The binder covered a surface of a YacL family protein from Oceanospirillaceae formed by one face of a helix, the loop that follows it and an adjoining strand. Nonpolar and aromatic side chains shared this patch with acidic and basic ones.

Target sequence: MDHEFWFEGRKPIASVGDDLAAFGIWLTDEIGDDLKHLRALITTTELLMEGGLRDYRWQGKSMLLQLTRQEADVSAHTLYQDEDLHLEDESLSIQDFDQQAACGIEDFHELLLAWKDFIAS

Starting antibody Fv: VH: QVQLVQSGPEVKKPGASVKVSCKASGYTSTDSYISWVRQAPGQGLEWLGWILLSNGKTNYAQKFQGRVTMTTDTSTSTASMELRSLRSDDTAVYYCARQVVRFPEDSYFEYVFALTPWGQGTLVTVSS VL: DIQMTQSPVSLSASVGDRVTITCRASQSISSALNWYQQKPGRAPKLLIYYASKLQTGGPSRFSGRGSETEFSLTISSLQPEDFATYYCQQSYSYPFTFGQGTKLEIK

Predicted starting complex, target first:
């Protein structure tokens, strides 16, 4: 899983290659430098890989994380009902918010560990 | 409701082995830890380890490493614990308990393991 | 191993009393502490998890508090069915360890 990490000022930025770009956006915007949260997700991912948990779901501000014992999926979630009160008057299609990526659970685990090493350094 | 039913009491001599079984009912067996805990007469509780029903992975307390073996039969939703080289101080009630993951209502990320429910217990008596 | 020390070891109380049992960990365990009730001849039963969360179906007269190293279980108005032994248990790290128990008896 190819990735690049850097800082823009004090903000850590992730880019993950090709059709996995949504994971880079998710790391940057939903996790950032929150080490408490990141460590808890690593532990939950390990619990899934061990077989002690069947699945796990976390709805962030703009993206949904779904984990099974085999796979990680991240997608922009539809904020249609919650966001209509606050959206500007431009038409938005479901496709414009439907950024999505999936990878094996082991690759996701490695990505989280790499991010932890980067932001803790 | 999940229920755990254990095998009956055992009387053993020092040096022997004992195998205690624990059958789970009322849930799918593929996503649960089963922990084993013992209680000597008039004493507190001591954790021995766990087994995952789904894949047979185990984690033993170091005190019992080398003497304990835990196994599972997923077709019958049954976990078993065998304790070898028995000594008189192994006399105890042996419990199986489901080890569950609990997320507090106001946290998506923090969890605790808890033991619920427990089997009825199996008395193992070791005497000459 | 994390040692769990309960106090008192035994106490006598009357129906209607307020009772508090304490549990101290030998190192910080955050809030990863559970309480179990055990009646004579029966298996333990989960009562409180995560230091303060009442297990579903548990009586509201039971409450837990604490974090880090010091924890307590309180029964606000003791009922006849509450006479039992109570155990704290840390689930912060393996091996899971229990307090030695507190036996609550009728006065």
């Amino acid at each position: 899983m190819d990735h690049e990490f850097w800082f823009e000022g004090r903000k850590p930025i992730a880019s993950v290659g090709d059709d996995l770009a949504a994971f880079g956006i998710w790391l940057t915007d939903e996790i950032g430098d929150d080490l408490k949260h990141l460590r808890a997700l690593i532990t939950t991912t390990e619990l899934l890989m061990e077989g002690g948990l069947r699945d796990y779901r976390w709805q962030g501000k703009s993206m949904l994380l779904q984990l099974t014992r085999q796979e990680a999926d991240v997608s922009a979630h539809t904020l249609y009902q919650d966001e209509d009160l606050h959206l500007e008057d431009e038409s938005l299609s479901i496709q414009d918010f439907d950024q999505q990526a999936a990878c094996g659970i082991e690759d996701f685990h490695e990505l989280l560990l790499a991010w932890k090493d980067f932001i803790a350094s | 409701q999940v229920q755990l039913v254990q095998s009956g009491p055992e009387v053993k001599k020092p040096g022997a082995s004992v195998k205690v079984s624990c059958k789970a009912s009322g849930y799918t067996s593929t996503d649960s830890y089963i922990s084993w805990v013992r209680q000597a007469p008039g004493q507190g509780l001591e954790w021995l380890g766990w087994i995952l029903l789904s894949n047979g992975k185990t984690n033993y307390a170091q005190k019992f490493q080398g003497r304990v073996t835990m196994t599972t039969d997923t077709s019958t939703s049954t976990a078993s614990m065998e304790l070898r080289s028995l000594r008189s101080d192994d006399t105890a009630v042996y419990y199986c308990a489901r080890q569950v993951v609990r997320f507090p209502e106001d946290s998506y990320f923090e969890y605790v393991f808890a033991l619920t429910p427990w089997g009825q217990g199996t008395l193992v008596t070791v005497s000459s | 191993d994390i040692q769990m020390t309960q106090s008192p070891v035994s106490l006598s109380a009357s129906v209607g009393d307020r009772v508090t049992i304490t549990c101290r960990a030998s190192q910080s365990i955050s809030s990863a502490l559970n309480w179990y009730q055990q009646k004579p001849g029966r298996a333990p039963k989960l009562l409180i998890y995560y230091a303060s969360k009442l297990q579903t179906g548990g009586p509201s007269r039971f409450s837990g508090r604490g974090s880090e190293t010091e924890f307590s279980l309180t029964i606000s108005s003791l009922q006849p069915e509450d006479f039992a032994t109570y155990y704290c248990q840390q689930s912060y790290s393996y091996p899971f360890t229990f307090g030695q128990g507190t036996k609550l008896e009728i006065k």

All structures and changes in binding were computed, and none was measured in the laboratory. Binder residues are marked HC (heavy chain) or LC (light chain) and numbered sequentially along each chain, not by an antibody scheme. Unmarked residues belong to the target.

In the starting model, HC Val101, HC Tyr111 and HC Phe113 of CDR-H3 gathered around Leu47, while other residues of that loop reached His37, Tyr56 and Trp58. CDR-H1 and CDR-H2 met Glu50 and the loop beyond it. Each design was built on the best one so far, termed the parent.

When methionine in place of HC Lys57, tryptophan in place of HC Tyr111 and isoleucine in place of HC Phe113 were modeled together, the complex was strongly destabilized. In the parent, HC Lys57 of CDR-H2 had only grazed Glu50, whereas both aromatic residues lay against Leu47. The variant could not be placed reliably. Disturbed packing around Leu47 was a possible cause, but no single change could be blamed.

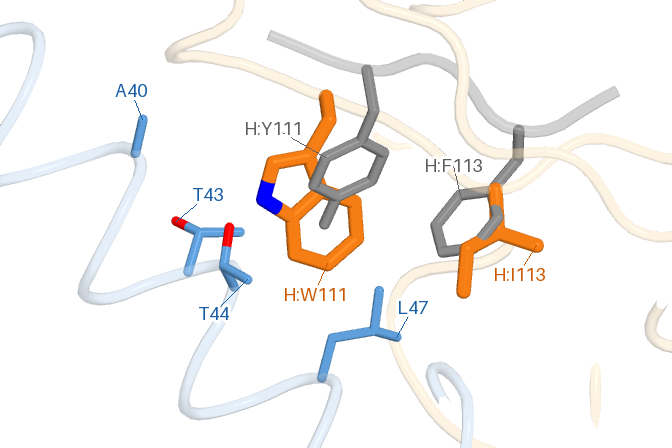
Tryptophan in place of HC Tyr111 and isoleucine in place of HC Phe113 near Thr43, Thr44 and Leu47, with old side chains gray, new ones orange and target residues blue. These views use one predicted model apiece and draw its polar contacts as dashes; only those that persist from model to model count as bonds in the text.

A design with glutamate in place of HC Asp31, isoleucine in place of HC Val101 and threonine in place of HC Tyr108 was predicted to roughly preserve affinity. The longer acid in CDR-H1 moved its salt bridge from Arg54 to Arg69, and the isoleucine reached Leu53 as well as Leu47. Threonine lost the packing against Trp58 but kept the backbone hydrogen bond to Tyr56, which needs no aromatic ring. Gains and losses may have balanced, and the parent was retained.

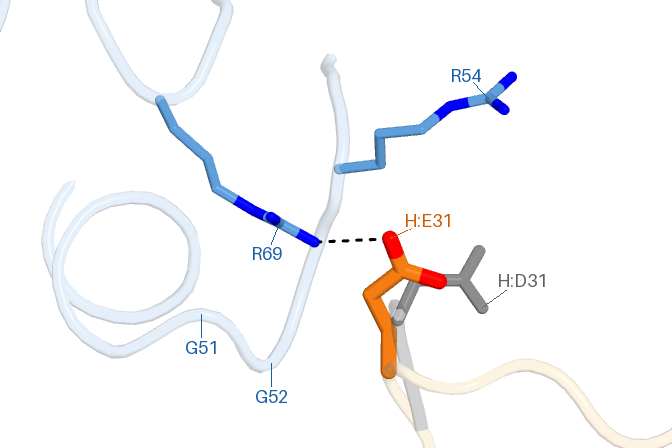
Glutamate in place of HC Asp31, with Arg54 and Arg69.

Engineered into the parent, tyrosine in place of HC Ala114, alanine in place of LC Ser91 and leucine in place of LC Phe96 loosened predicted binding. None of these CDR-H3 and CDR-L3 positions had touched the target consistently, and the variant had no dependable pose, so contacts did not explain the loss.

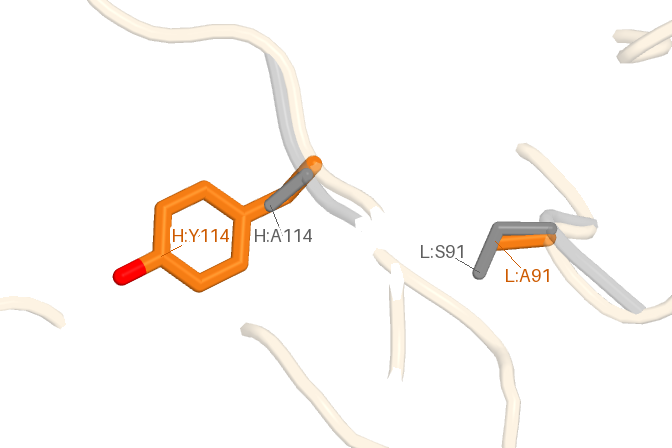
Tyrosine in place of HC Ala114 and alanine in place of LC Ser91, laid onto the parent's pose, with no target residue close enough to draw.

Glutamate in place of HC Tyr33, glycine in place of HC Tyr108 and tryptophan in place of HC Phe109 seemed, in the model, to hurt binding badly. HC Tyr33 of CDR-H1 had hydrogen-bonded to Glu50, and both CDR-H3 rings had rested on Trp58. The new contacts were uncertain. An acid facing Glu50, a more flexible loop and a bulkier ring near His37 could each have contributed.

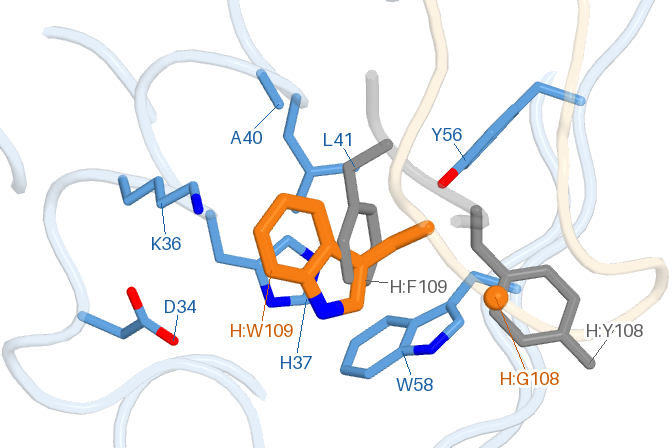
Tryptophan in place of HC Phe109 and glycine in place of HC Tyr108, with His37, Tyr56 and Trp58.

On introducing leucine in place of HC Tyr111, predicted binding held about steady. Leucine kept the contacts with Thr43 and Leu47 and added Thr44, suggesting that an aliphatic side chain could also cover this stretch of helix. Elsewhere, the salt bridge from HC Asp31 to Arg54 was lost. The change was not carried forward.

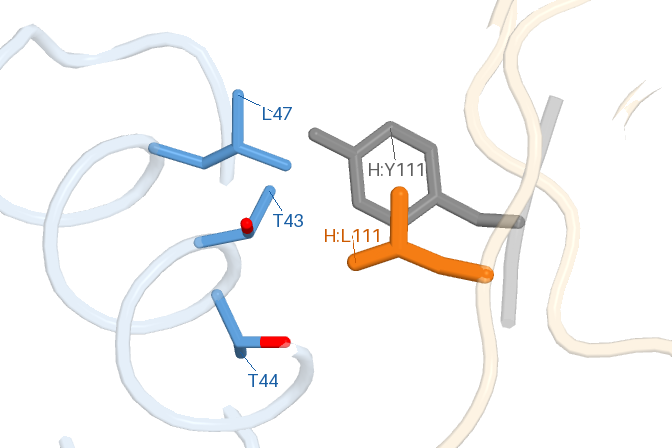
Leucine in place of HC Tyr111, with Thr43, Thr44 and Leu47.

Versus the parent, a design with aspartate in place of HC Tyr33 was predicted to bind far worse. The tyrosine had packed against Leu47 and Gly52 while hydrogen-bonding to Glu50. No trustworthy pose emerged, but a short carboxylate would probably forfeit that packing and repel Glu50.

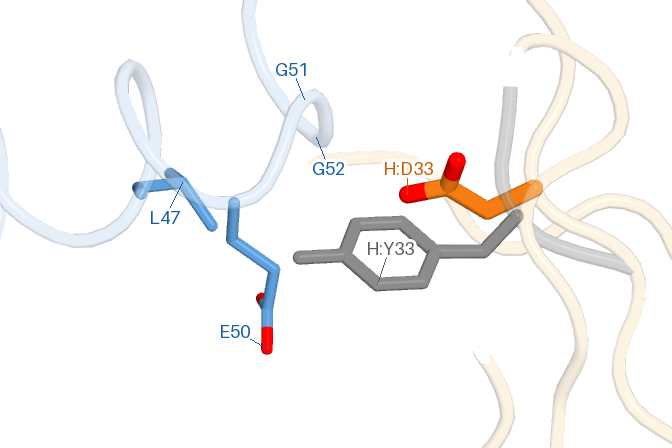
Aspartate in place of HC Tyr33, laid onto the parent's pose beside Leu47, Glu50 and Gly52.

When asparagine in place of HC Asp31 was modeled, the complex was greatly destabilized. The aspartate had paired with Arg54, and the neutral variant could not be positioned with confidence. Glutamate had been tolerated here alongside other changes, as had loss of the Arg54 bridge. Negative charge near Arg54 and Arg69 may therefore have mattered more than any one ion pair.

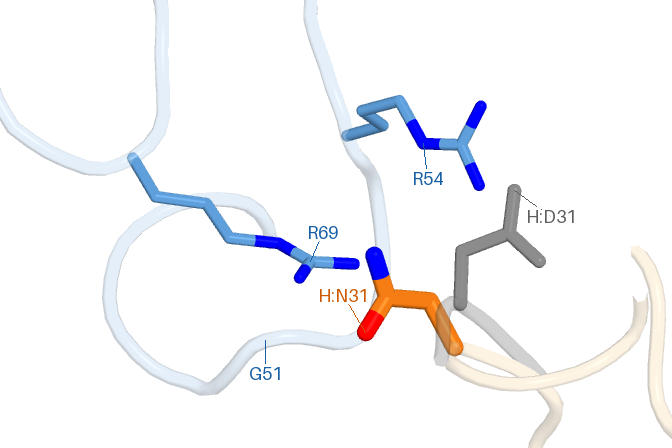
Asparagine in place of HC Asp31, laid onto the parent's pose beside Arg54 and Arg69.

Glutamine in place of HC Ser54, arginine in place of HC Asn55 and tryptophan in place of HC Tyr111 were together predicted to leave affinity about the same. In CDR-H2, glutamine gave up faint contacts with Gly51 and Arg69. Arginine kept the hydrogen bond to the Glu50 backbone and added one to that of Met49, but brought a like charge near Arg69. Tryptophan stayed on Leu47 and hydrogen-bonded to Thr44, making it an unlikely sole cause of the first design's decline. The parent was kept.

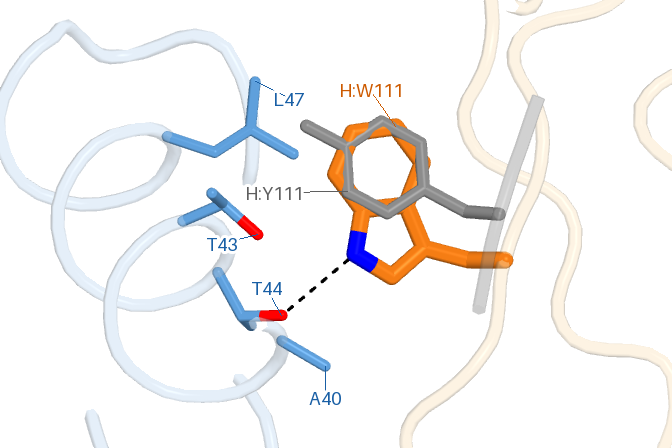
Tryptophan in place of HC Tyr111, with Thr43, Thr44 and Leu47.

Built into the parent, phenylalanine in place of HC Tyr33, glutamine in place of HC Leu52 and isoleucine in place of HC Tyr108 sharply loosened computed binding. The changes removed the hydroxyl available to Glu50, put a polar group where leucine had lain against Glu50 and Gly51, and took a ring away from Trp58. With the pose unresolved and three changes made at once, their effects could not be separated.

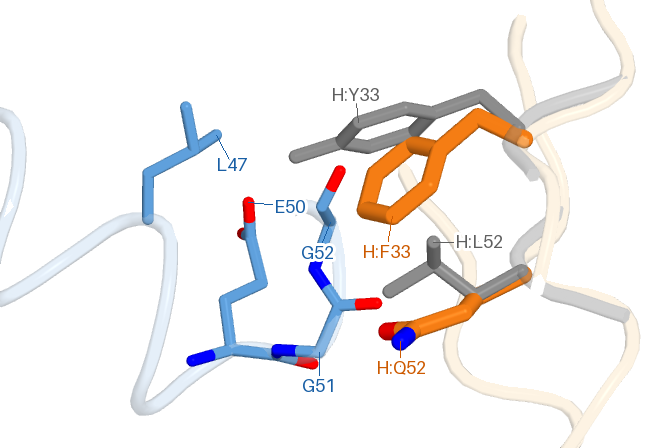
Phenylalanine in place of HC Tyr33 and glutamine in place of HC Leu52, laid onto the parent's pose beside Leu47, Glu50, Gly51 and Gly52.

Isoleucine in place of HC Leu52, tryptophan in place of HC Phe103 and aspartate in place of LC Ser30 seemed to help predicted binding. Isoleucine extended the CDR-H2 contact from Glu50 and Gly51 to Gly52, along a loop whose glycines allow close approach. In CDR-H3, the larger ring kept Tyr56 and also reached Thr44, spanning strand and helix. The CDR-L1 position made no lasting contact before or after, and HC Tyr33 and HC Val101 lost their packing on Leu47. The added coverage may have explained the gain, although no change was tested alone. This design became the parent.

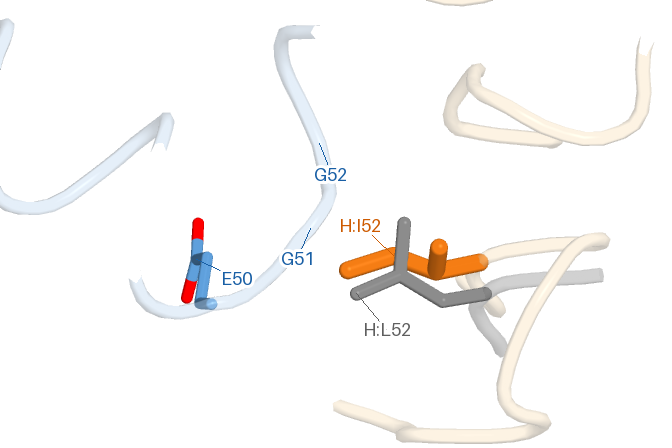
Isoleucine in place of HC Leu52, with Glu50, Gly51 and Gly52.

On introducing aspartate in place of HC Glu110, predicted binding became looser. The CDR-H3 glutamate had lain against Lys36 and formed a salt bridge with it, whereas aspartate scarcely reached the lysine. Since the charge was unchanged, the shorter side chain was the likely cause.

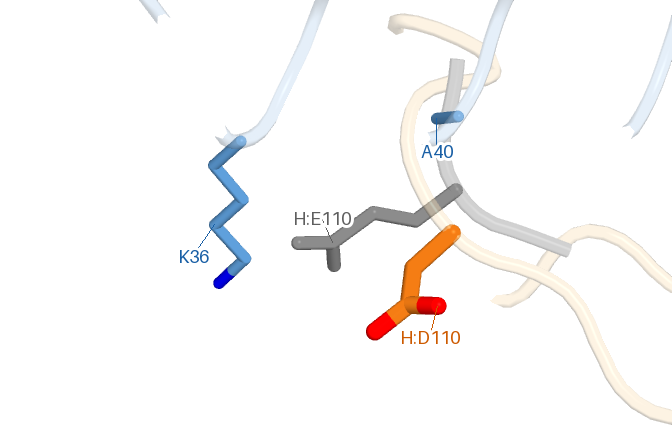
Aspartate in place of HC Glu110, with Lys36 and Ala40.

Versus the parent, a design with valine in place of HC Phe109 was predicted to bind better. Valine kept the contact with His37 but lost that with Trp58, and a backbone hydrogen bond appeared between HC Thr30 and Arg69. The smaller CDR-H3 residue may have let the Fv settle more favorably across the site. This design became the new parent.

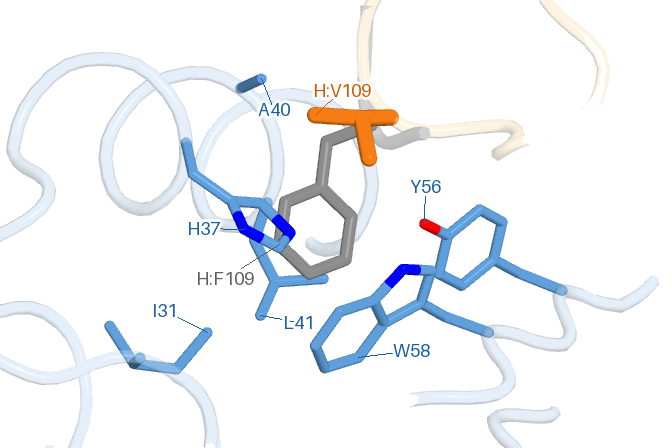
Valine in place of HC Phe109, with His37, Ala40, Tyr56 and Trp58.

When glycine in place of LC Ser91 was modeled, the complex was severely destabilized. Neither residue contacted the target steadily, yet HC Tyr111 lost Leu47 and gained Ala40, and the bond from HC Thr30 to Arg69 disappeared. The serine may have acted indirectly, helping CDR-L3 hold CDR-H3 in position.

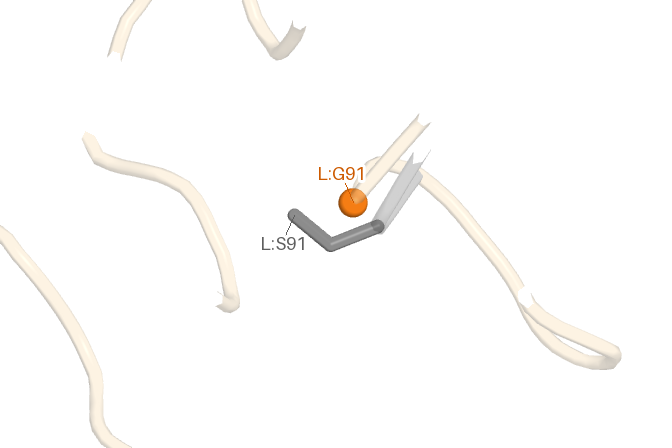
Glycine in place of LC Ser91, with no target residue close enough to draw.

Leucine in place of HC Tyr111, phenylalanine in place of LC Tyr92 and leucine in place of LC Phe96 were together predicted to reduce affinity greatly. HC Leu111 touched Ala40 instead of Thr43 and Leu47. HC Val109 gained Trp58, but HC Thr30 lost Arg69 and HC Ile52 lost Gly52. Neither LC position engaged the target steadily before or after. Because HC Leu111 alone had been tolerated in the starting Fv, the CDR-L3 changes or the altered parent probably contributed.

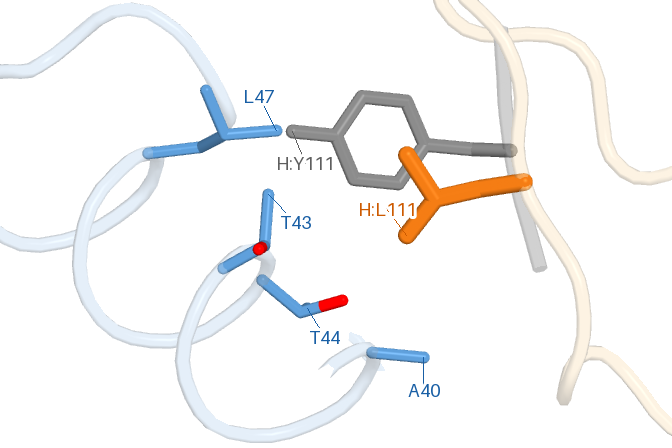
Leucine in place of HC Tyr111, with Ala40, Thr43, Thr44 and Leu47.

The best design carried HC Ile52, HC Trp103, HC Val109 and LC Asp30. It was predicted to bind far better than the starting Fv, with a confidently modeled interface.

Final sequence: VH: QVQLVQSGPEVKKPGASVKVSCKASGYTSTDSYISWVRQAPGQGLEWLGWIILSNGKTNYAQKFQGRVTMTTDTSTSTASMELRSLRSDDTAVYYCARQVVRWPEDSYVEYVFALTPWGQGTLVTVSS VL: DIQMTQSPVSLSASVGDRVTITCRASQSIDSALNWYQQKPGRAPKLLIYYASKLQTGGPSRFSGRGSETEFSLTISSLQPEDFATYYCQQSYSYPFTFGQGTKLEIK

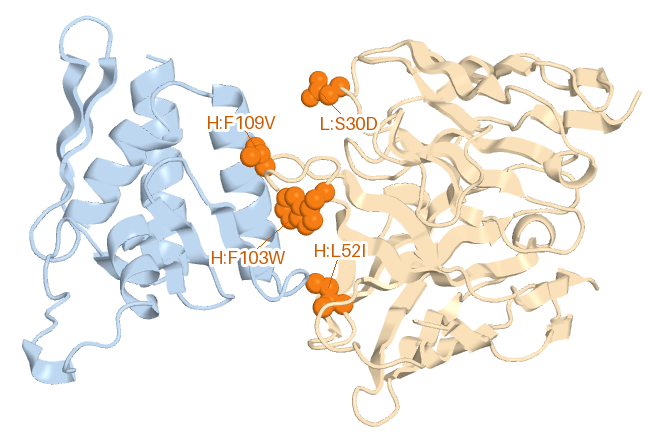
The whole final complex, with the target pale blue, the binder pale orange and side chains that differ from the start as orange spheres.

Overall, the predictions favored an interface carried by the heavy chain. Around Glu50 and the glycine loop, they favored tyrosine at HC 33 and a nonpolar residue at HC 52, accompanied by HC Trp50, HC Asn55 and HC Lys57. The basic residues were best met by an acid at HC 31, near Arg54 and Arg69, and by the full reach of glutamate at HC 110, opposite Lys36. Leu47 was covered by HC Phe113 and a sizable hydrophobic side chain at HC 111. Tyr56 was met by an aromatic ring at HC 103 and a backbone hydrogen bond from HC 108, while compact valine was preferred to phenylalanine at HC 109, beside His37. The predictions disfavored an acid at HC 33, a neutral amide at HC 31 and a shorter acid at HC 110. Every design that altered CDR-L3 also fared worse, even though the altered positions made no steady contact with the target.